Scientist: The starting design is an antibody Fv against a DUF6415 family natural product biosynthesis protein from an unclassified Streptomyces.

The target is: MNVTPQPGHQRQQSSETAPLDTALMADTVKRALRALDCVPVPRPDTVQTLTSLLKGHIALLLSELRPVLDTMDRGSLEWGRAKVQYNNARALLDSDQTRGLSSAVARLADLARTCNNLMNDHFTVTD

The Fv is: VH: QVQLQESGAELVRPGASVKLSCKASGYTFTDSYTNWVKQRPGQGLEWIGNIDTSDGTTNYNQKFKDKATLTVDKSSNTAYIQLSSPTSEDSAVYYCTRNYYLPDYWGQGTTLTVSA VL: DIQLTQSPALMSASPGEKVTMTCSASSSVDMVYWYQQKPRSSPKPWIYLVSHLASGVPARFSGSGSGTSYSLTISSMEAEDAATYYCQQKLELPVTFGGGTKLELK

Co-folded model of the target and the binder:
């Protein structure tokens, strides 16, 4: 069965969608990683705020990545790596349950790491 | 990969101030904390303090407040610990640790020997 | 200061044995971190946020606990697991470590 190929780009093009604010996303990642590394450990309201921001950022990154994945060679190592990243990030967004501060902090770290990797691997952040 | 390279072993006389260094290399975030940890031979680990690499803000363990001074040089991505008036109690391995992603990265340690 | 007391200070285990060591805090902490240190080496992050394994740590390791009581467990001892293990808290300044548990191969 043939599937009509969707026109797409190898790279993000600003003319088709609103530009991602990757500088803002990088700032959110930086704030999260600092909070996770500091003493004392972050307050629950700080964890919640950064979690919400990172979830939003990841959702935007995935919406921009999905069309790019649809145009890639499905046999390539590049596609396989990107597809795994996409699926793992989706699973992380869909798993909302936390069971105390330790679990919430661990989830925040996973979100920050995921957001950072998606940006660095598939989107260019200037300066 | 993030790597922390600490300065080489030091042998000093009691009272002679000494400054140890910790240089981060590879991928770096300038807005992390650098922690310093002391380990005497056959003993456990003691946290000395940390320093925010972005603005130089420090937190000291009260035990080390009058012993250690933490500084950074942002341009070289290097953190320093200066030990004042060393005694034999200051003979130890000094580790720096920094965070890029959880968990922390640790340097290889610098052995300081204060000879009587 | 929050004191961390590790027990036992010294233990040994034969290959295949289950190993459990504990870290008790003088007041409630929300989480602890564990480090492995071998002779002539720096401590290596081993378990963070109570129960999360650092990169490269074998799945036979696990961490658990809450409040004042935390543990590190090896489901089946391997020769390479012989090391000293330290727990750490970062809830309050100063950051503190336990005194360590030295695990030897029997």
């Amino acid at each position: 069965m043939n599937v009509t190929p969707q026109p797409g780009h190898q790279r993000q093009q600003s003319s088709e969608t609103a530009p991602l604010d990757t500088a803002l996303m990088a700032d959110t990642v930086k704030r999260a990683l600092r909070a996770l590394d500091c003493v004392p450990v972050p307050r629950p309201d700080t964890v919640q705020t950064l979690t919400s921001l990172l979830k939003g950022h990841i959702a935007l990154l995935l919406s921009e990545l999905r069309p790019v994945l649809d145009t890639m060679d499905r046999g390539s190592l590049e596609w396989g790596r990107a597809k795994v990243q996409y699926n793992n990030a989706r699973a992380l967004l869909d798993s909302d349950q936390t069971r105390g501060l330790s679990s919430a902090v661990a989830r925040l770290a996973d979100l920050a790491r995921t957001c950072n990797n998606l940006m660095n691997d598939h989107f260019t952040v200037t300066d | 990969q993030v790597q922390l390279q600490e300065s080489g072993a030091e042998l000093v006389r009691p009272g002679a101030s000494v400054k140890l260094s910790c240089k981060a290399s590879g991928y770096t975030f300038t807005d992390s904390y650098t922690n310093w940890v002391k380990q005497r031979p056959g003993q456990g680990l003691e946290w000395i303090g940390n320093i925010d690499t972005s603005d130089g803000t420090t937190n000291y363990n009260q035990k080390f407040k009058d012993k250690a001074t933490l500084t950074v040089d942002k341009s070289s991505n290097t953190a320093y610990i200066q030990l004042s008036s060393p005694t034999s109690e200051d003979s130890a391995v000094y580790y720096c640790t920094r965070n890029y992603y959880l968990p922390d990265y640790w340097g290889q340690g610098t052995t300081l020997t204060v000879s009587a | 200061d929050i004191q961390l007391t590790q027990s036992p200070a010294l233990m040994s285990a034969s290959p295949g044995e289950k190993v459990t060591m504990t870290c008790s805090a003088s007041s409630s902490v929300d989480m602890v971190y564990w480090y492995q240190q071998k002779p002539r080496s720096s401590p290596k992050p081993w378990i963070y946020l109570v129960s999360h394994l650092a990169s490269g740590v074998p799945a036979r390791f696990s961490g658990s606990g809450s409040g004042t009581s935390y543990s590190l467990t090896i489901s089946s001892m391997e020769a390479e697991d012989a090391a000293t293990y330290y727990c750490q808290q970062k809830l309050e300044l100063p950051v503190t470590f336990g005194g360590g548990t030295k695990l030897e191969l029997k």

How does it sit?

Colleague: Against a mostly helical surface. All structures and binding effects here are computed, not measured. Numbering is sequential along each chain; binder residues are marked VH or VL, and the rest are the target's.

VH F29 and VH Y101 lie against L33, VH Y101 also hydrogen-bonds to N116, and VH D52 forms a salt bridge with R34. VL L49 covers V105 and A106, while the VL CDR3 meets a target loop at V39.

Scientist: What does VH F29L with VL K90I do?

Colleague: It is predicted to weaken binding. VH F29 in CDR1 offers L33 an aromatic ring, and VL K90 in CDR3 rests against V39. The variant cannot be placed reliably, so either the smaller leucine or the branched, uncharged isoleucine could be responsible.

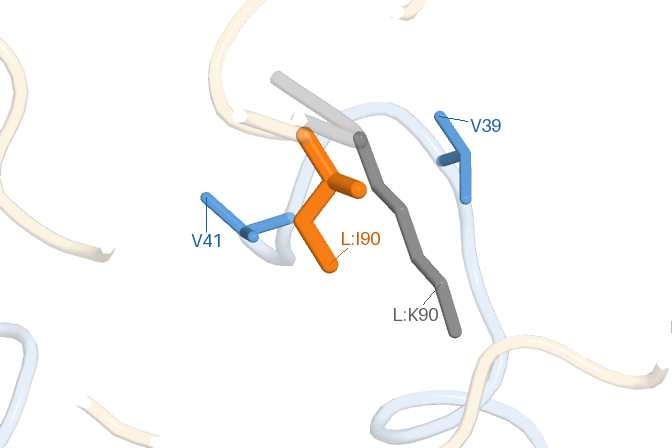
VL K90I beside V39 and V41, with the old side chain gray, the new one orange and target residues blue. Only one of the repeated predictions is pictured each time, with dashes for its possible hydrogen bonds; a bond that most other predictions lack is treated as absent in the text.

Scientist: And VH S32E with VL L49F?

Colleague: That pair comes out behind in the prediction. VH S32 only grazes R34, whereas VL L49 in CDR2 fits against V105 and A106 and has a backbone hydrogen bond with S102. Phenylalanine may be too bulky there, but no dependable structure emerges to show it.

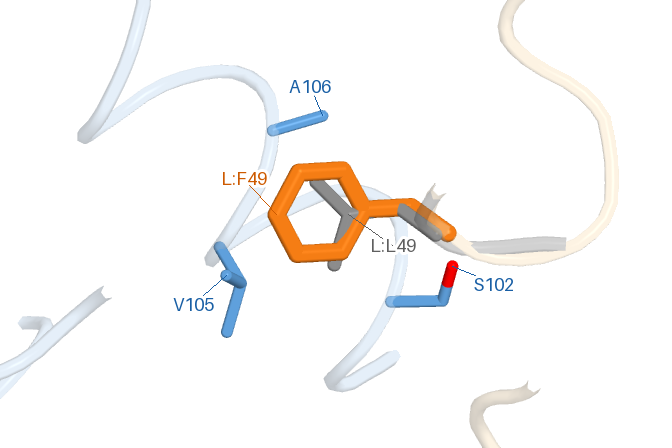
VL L49F near S102, V105 and A106, with the variant laid onto the earlier design's pose.

Scientist: What about VH S54E alone?

Colleague: The predicted effect is neutral, so the starting design stays. In CDR2, a serine that just reaches R34 becomes a glutamate that forms a salt bridge with it. Since R34 already pairs with VH D52, a second acid may add too little to repay the cost of shedding water.

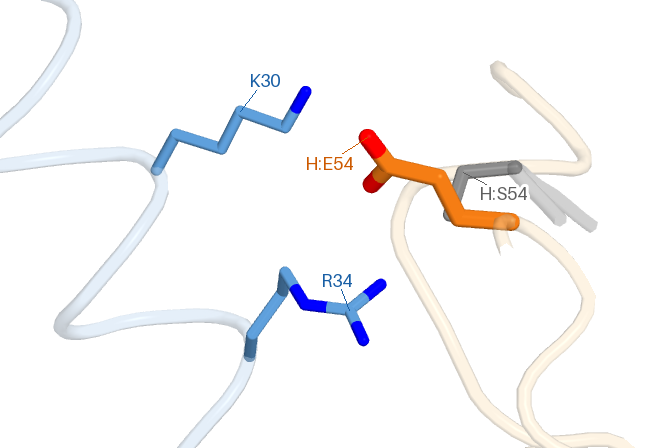
VH S54E with the target's K30 and R34.

Scientist: How does VH Y100N/Y101K fare?

Colleague: It is predicted to bind more weakly. Of these CDR3 tyrosines, VH Y100 has no consistent contact, but VH Y101 reaches both L33 and N116. The new arrangement is uncertain. Losing that ring and putting a positive charge near R113 is a plausible cause, though the two substitutions aren't separated.

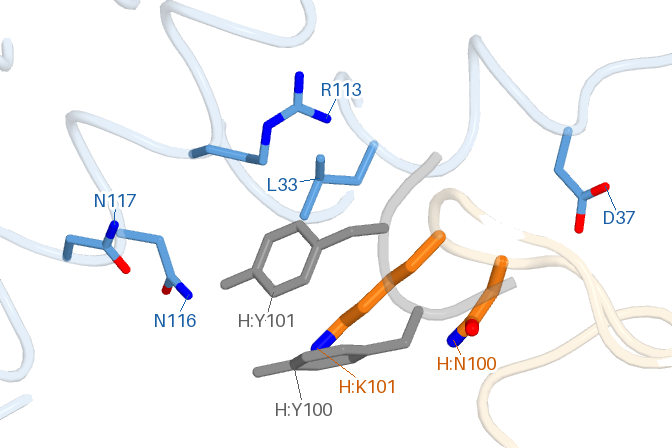
VH Y100N/Y101K among L33, D37, R113, N116 and N117.

Scientist: What happens with VH T28S/N99V?

Colleague: The predicted effect is positive, making this the best design so far. VH position 28 has no lasting contact with either side chain. At VH position 99 in CDR3, valine lies against D37 as asparagine does. Elsewhere, VH Y101 gains contact with A112, while VH D31 loses its backbone hydrogen bond to R34. The branched valine may help shape CDR3, but neither substitution can take sole credit.

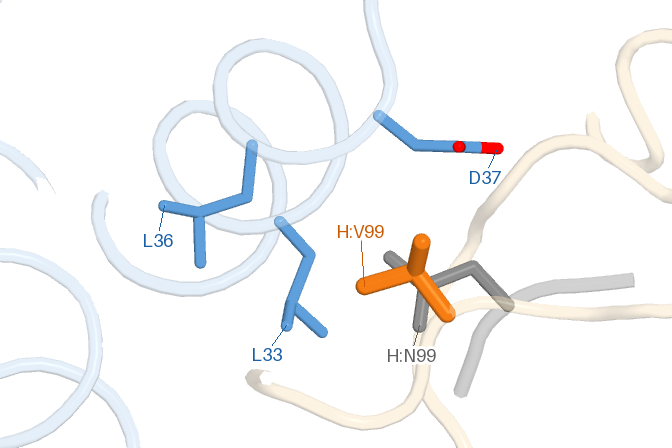
VH N99V beside L33, L36 and D37.

Scientist: On that design, what does VL L91V do?

Colleague: It is predicted to strengthen binding and is carried forward. Leucine at this CDR3 position only brushes P40 and V41, whereas valine settles against V41. The shorter hydrophobic side chain seems to fit the target loop more closely.

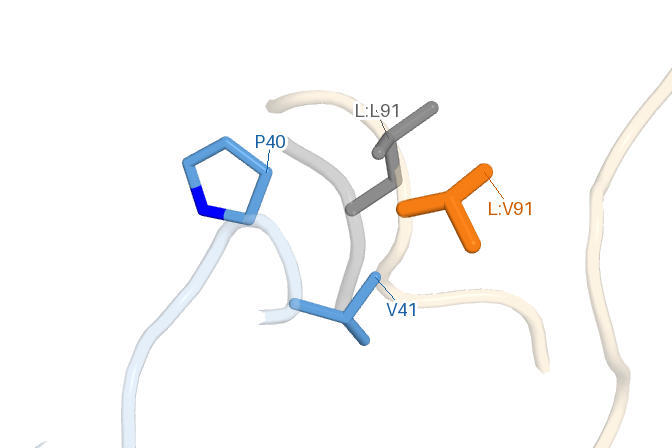
VL L91V next to P40 and V41.

Scientist: And VH D52F/Y101D?

Colleague: That is predicted to destabilize the complex greatly. Phenylalanine cannot keep VH D52's salt bridge to R34. VH Y101 by now lies against L33, A112 and R113 and hydrogen-bonds to N116, and a small, charged aspartate is a poor match for that largely nonpolar contact. Both losses could matter, though the variant has no trustworthy placement.

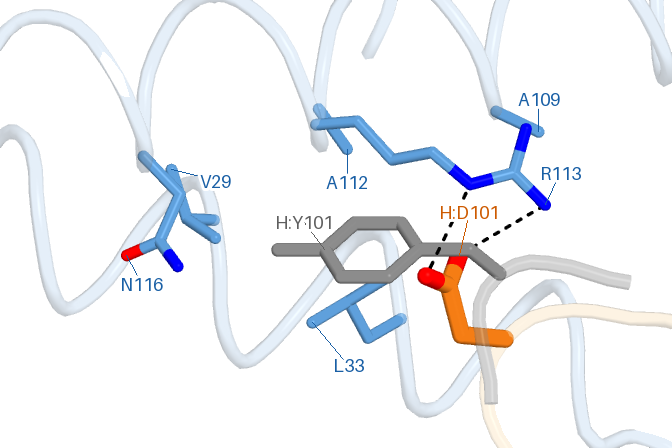
VH Y101D amid V29, L33, A109, A112, R113 and N116.

Scientist: What about VH D52N with VL Y33L?

Colleague: It falls far behind in the prediction. Asparagine keeps roughly the shape of VH D52 but lacks the charge that pairs with R34. VL Y33 only skims V41, which makes the salt bridge the likelier explanation. Still, that tyrosine may support the binder's own loops, and the new contacts are unresolved.

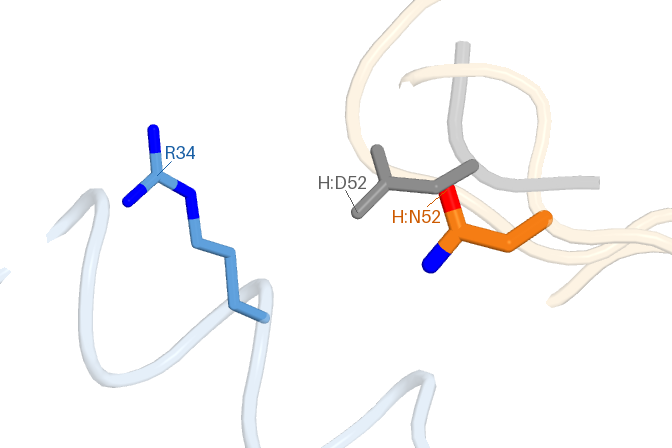
VH D52N with the target's R34.

Scientist: How does VH V99L/L102I compare?

Colleague: The predicted effect is strongly negative. VH V99 rests against D37, but leucine there finds no stable partner. VH L102 fits against L36 and A109, while isoleucine only grazes A109 and R113. VH Y101 also loses its packing with A112 and R113 and its hydrogen bond to N116, and new contacts at D37 and C38 don't compensate. Both substitutions stay hydrophobic, so this CDR3 appears to depend on precise shape.

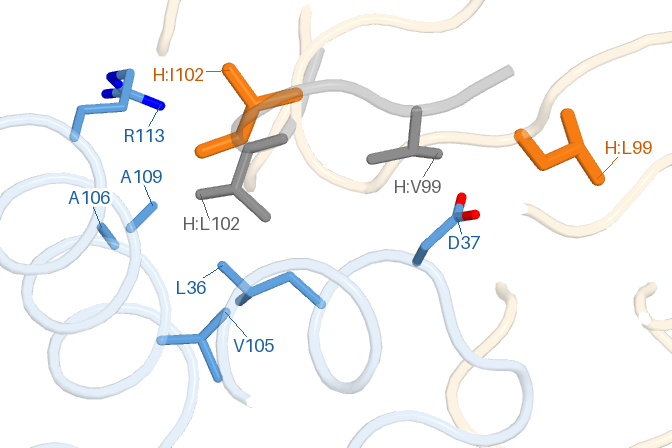
VH V99L/L102I with L36, D37, V105, A106, A109 and R113.

Scientist: And VL L49F/V95Y?

Colleague: It is predicted to bind much more weakly. VL L49 lies along S102, V105 and A106, and VL V95 in CDR3 meets V39. Larger aromatic rings may crowd both sites, although the modelled complex is too uncertain to show a clash.

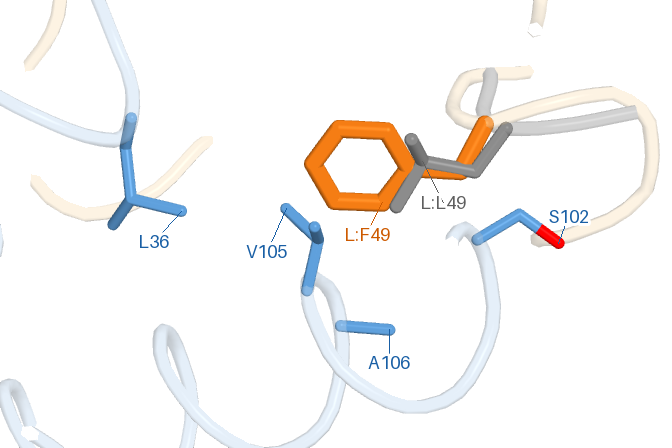
VL L49F beside L36, S102, V105 and A106.

Scientist: What does VH Y101D with VL L49S give?

Colleague: A large predicted weakening of binding. It removes the ring spanning L33, A112 and R113, along with the leucine covering V105 and A106. No convincing binding arrangement emerges; small polar replacements probably leave those nonpolar surfaces poorly covered.

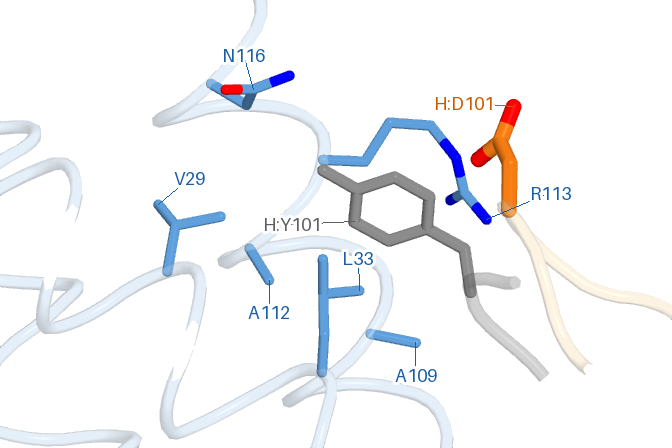
VH Y101D near V29, L33, A112, R113 and N116, with the variant laid onto the earlier design's pose.

Scientist: And VH Y101E with VL K90L?

Colleague: That comes out far behind in the prediction. Glutamate is longer than aspartate but still offers L33 and A112 no flat hydrophobic face. VL K90 contacts V39 and shares a backbone-to-backbone hydrogen bond with V41. Leucine could keep such a bond in principle, but its position is unclear, and the loss can't be assigned to either substitution.

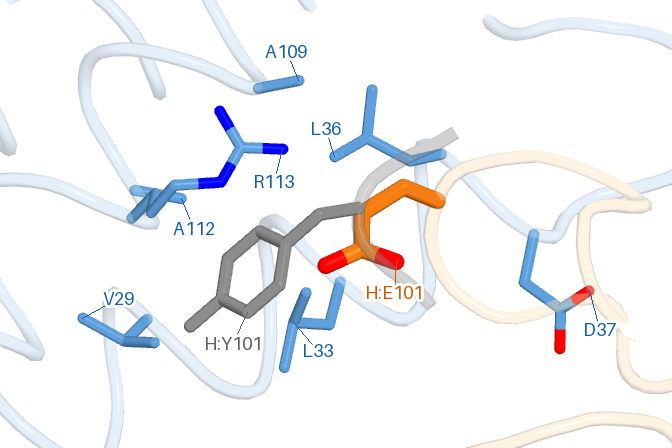
VH Y101E among V29, L33, L36, D37, A109, A112 and R113.

Scientist: What about VL H52K/V91N?

Colleague: It is predicted to stabilize the complex and becomes the best design so far. In CDR2, lysine keeps histidine's contact with A106 and adds a salt bridge to D110. Asparagine trades valine's close fit against V41 for a light touch on P40 and V41.

Elsewhere, VH Y101 gains packing with V29 and N116, and VL M31 with V105, while contacts with L101 and the VL K90 backbone bond to V41 are lost. The new charge pair plausibly outweighs those losses, though no variant isolates it.

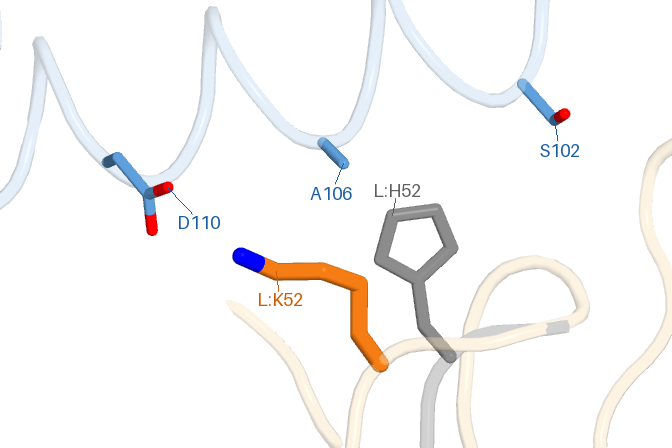
VL H52K with S102, A106 and D110.

Scientist: How does VH Y33F with VL D30Y fare?

Colleague: Its predicted effect is strongly negative. Both sites are in CDR1 loops. VH Y33 lies against D37 and has a backbone hydrogen bond with it, whereas phenylalanine only skims R34, D37 and C38. The new VL tyrosine reaches L101, but aspartate's backbone hydrogen bond with S102 is gone. Other binder residues lose contact with V29, A109 and S102, suggesting a wider shift in the fit.

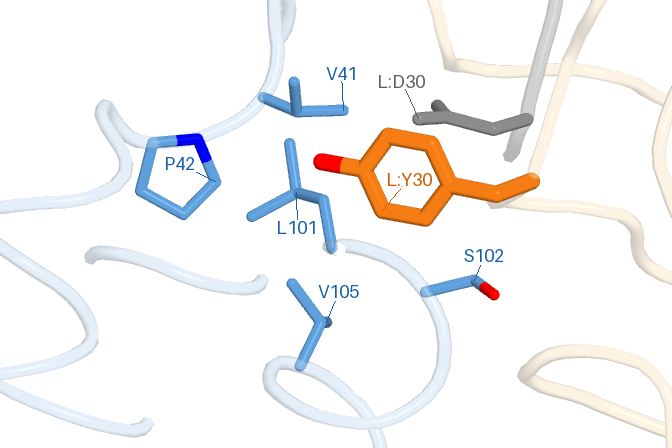
VL D30Y near V41, P42, L101, S102 and V105.

Scientist: And VH S32A/Y101F?

Colleague: That variant is predicted to bind more tightly and is kept. Alanine, like serine, only brushes R34 and D37. Phenylalanine retains tyrosine's contacts with V29, L33, A112, R113 and N116, including the backbone hydrogen bond with R113, but gives up the hydrogen bond to N116. VH F29 also gains contact with K30. The hydroxyl therefore looks dispensable, though the contacts don't establish which substitution brings the gain.

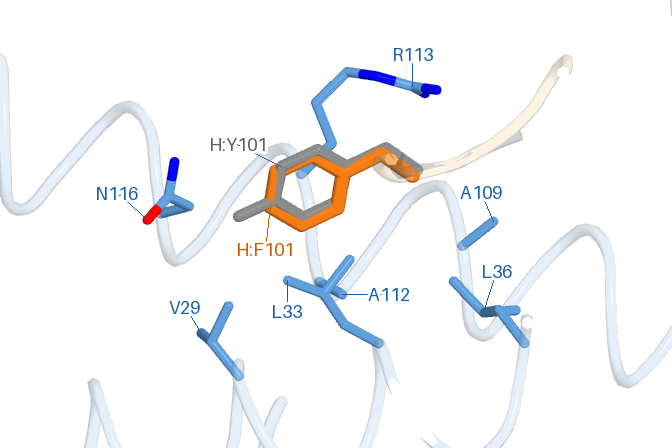
VH Y101F amid V29, L33, L36, A109, A112, R113 and N116.

Scientist: Which design is best overall?

Colleague: That one, which carries VH T28S/S32A/N99V/Y101F and VL H52K/L91N. It comes out far ahead of the start in the prediction, with a confidently modelled interface.

Its sequence is: VH: QVQLQESGAELVRPGASVKLSCKASGYSFTDAYTNWVKQRPGQGLEWIGNIDTSDGTTNYNQKFKDKATLTVDKSSNTAYIQLSSPTSEDSAVYYCTRVYFLPDYWGQGTTLTVSA VL: DIQLTQSPALMSASPGEKVTMTCSASSSVDMVYWYQQKPRSSPKPWIYLVSKLASGVPARFSGSGSGTSYSLTISSMEAEDAATYYCQQKNELPVTFGGGTKLELK

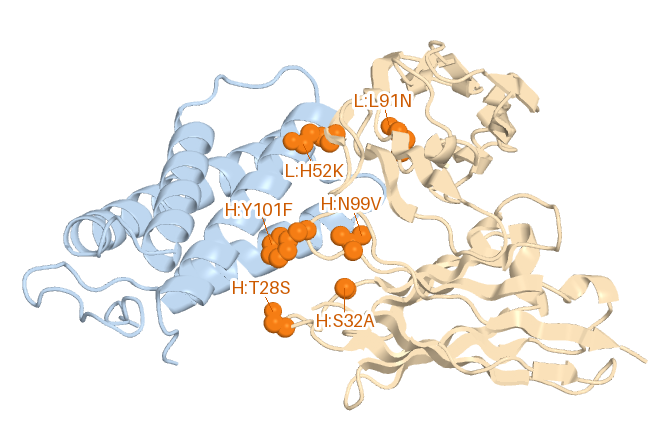
The whole final complex, with the target pale blue, the binder pale orange and side chains that differ from the start as orange spheres.

Scientist: So what does this target want from a binder?

Colleague: The predictions favor a closely fitted hydrophobic center with complementary charges around it. The center is an aromatic ring at VH 101 among V29, L33, A112, R113 and N116, flanked by VH V99 against L36 and D37 and VH L102 against A109. VL L49 covers V105 and A106, while VL M31, VL K90 and VL L93 hold the loop at V39 and V41.

Around these, the predictions favor acids at VH 52 and VH 31 facing R34 and K30, lysine at VL 52 facing D110, and tyrosine at VH 33 against D37. A second acid for R34 brings no predicted gain.

They argue against charge at VH 101, losing the acid at VH 52, replacing VL L49 with a ring or a small polar residue, and assuming that similar aliphatic side chains are interchangeable in VH CDR3. Those warnings come from paired substitutions, so each is an inference, best supported where it recurs, as at VH 101.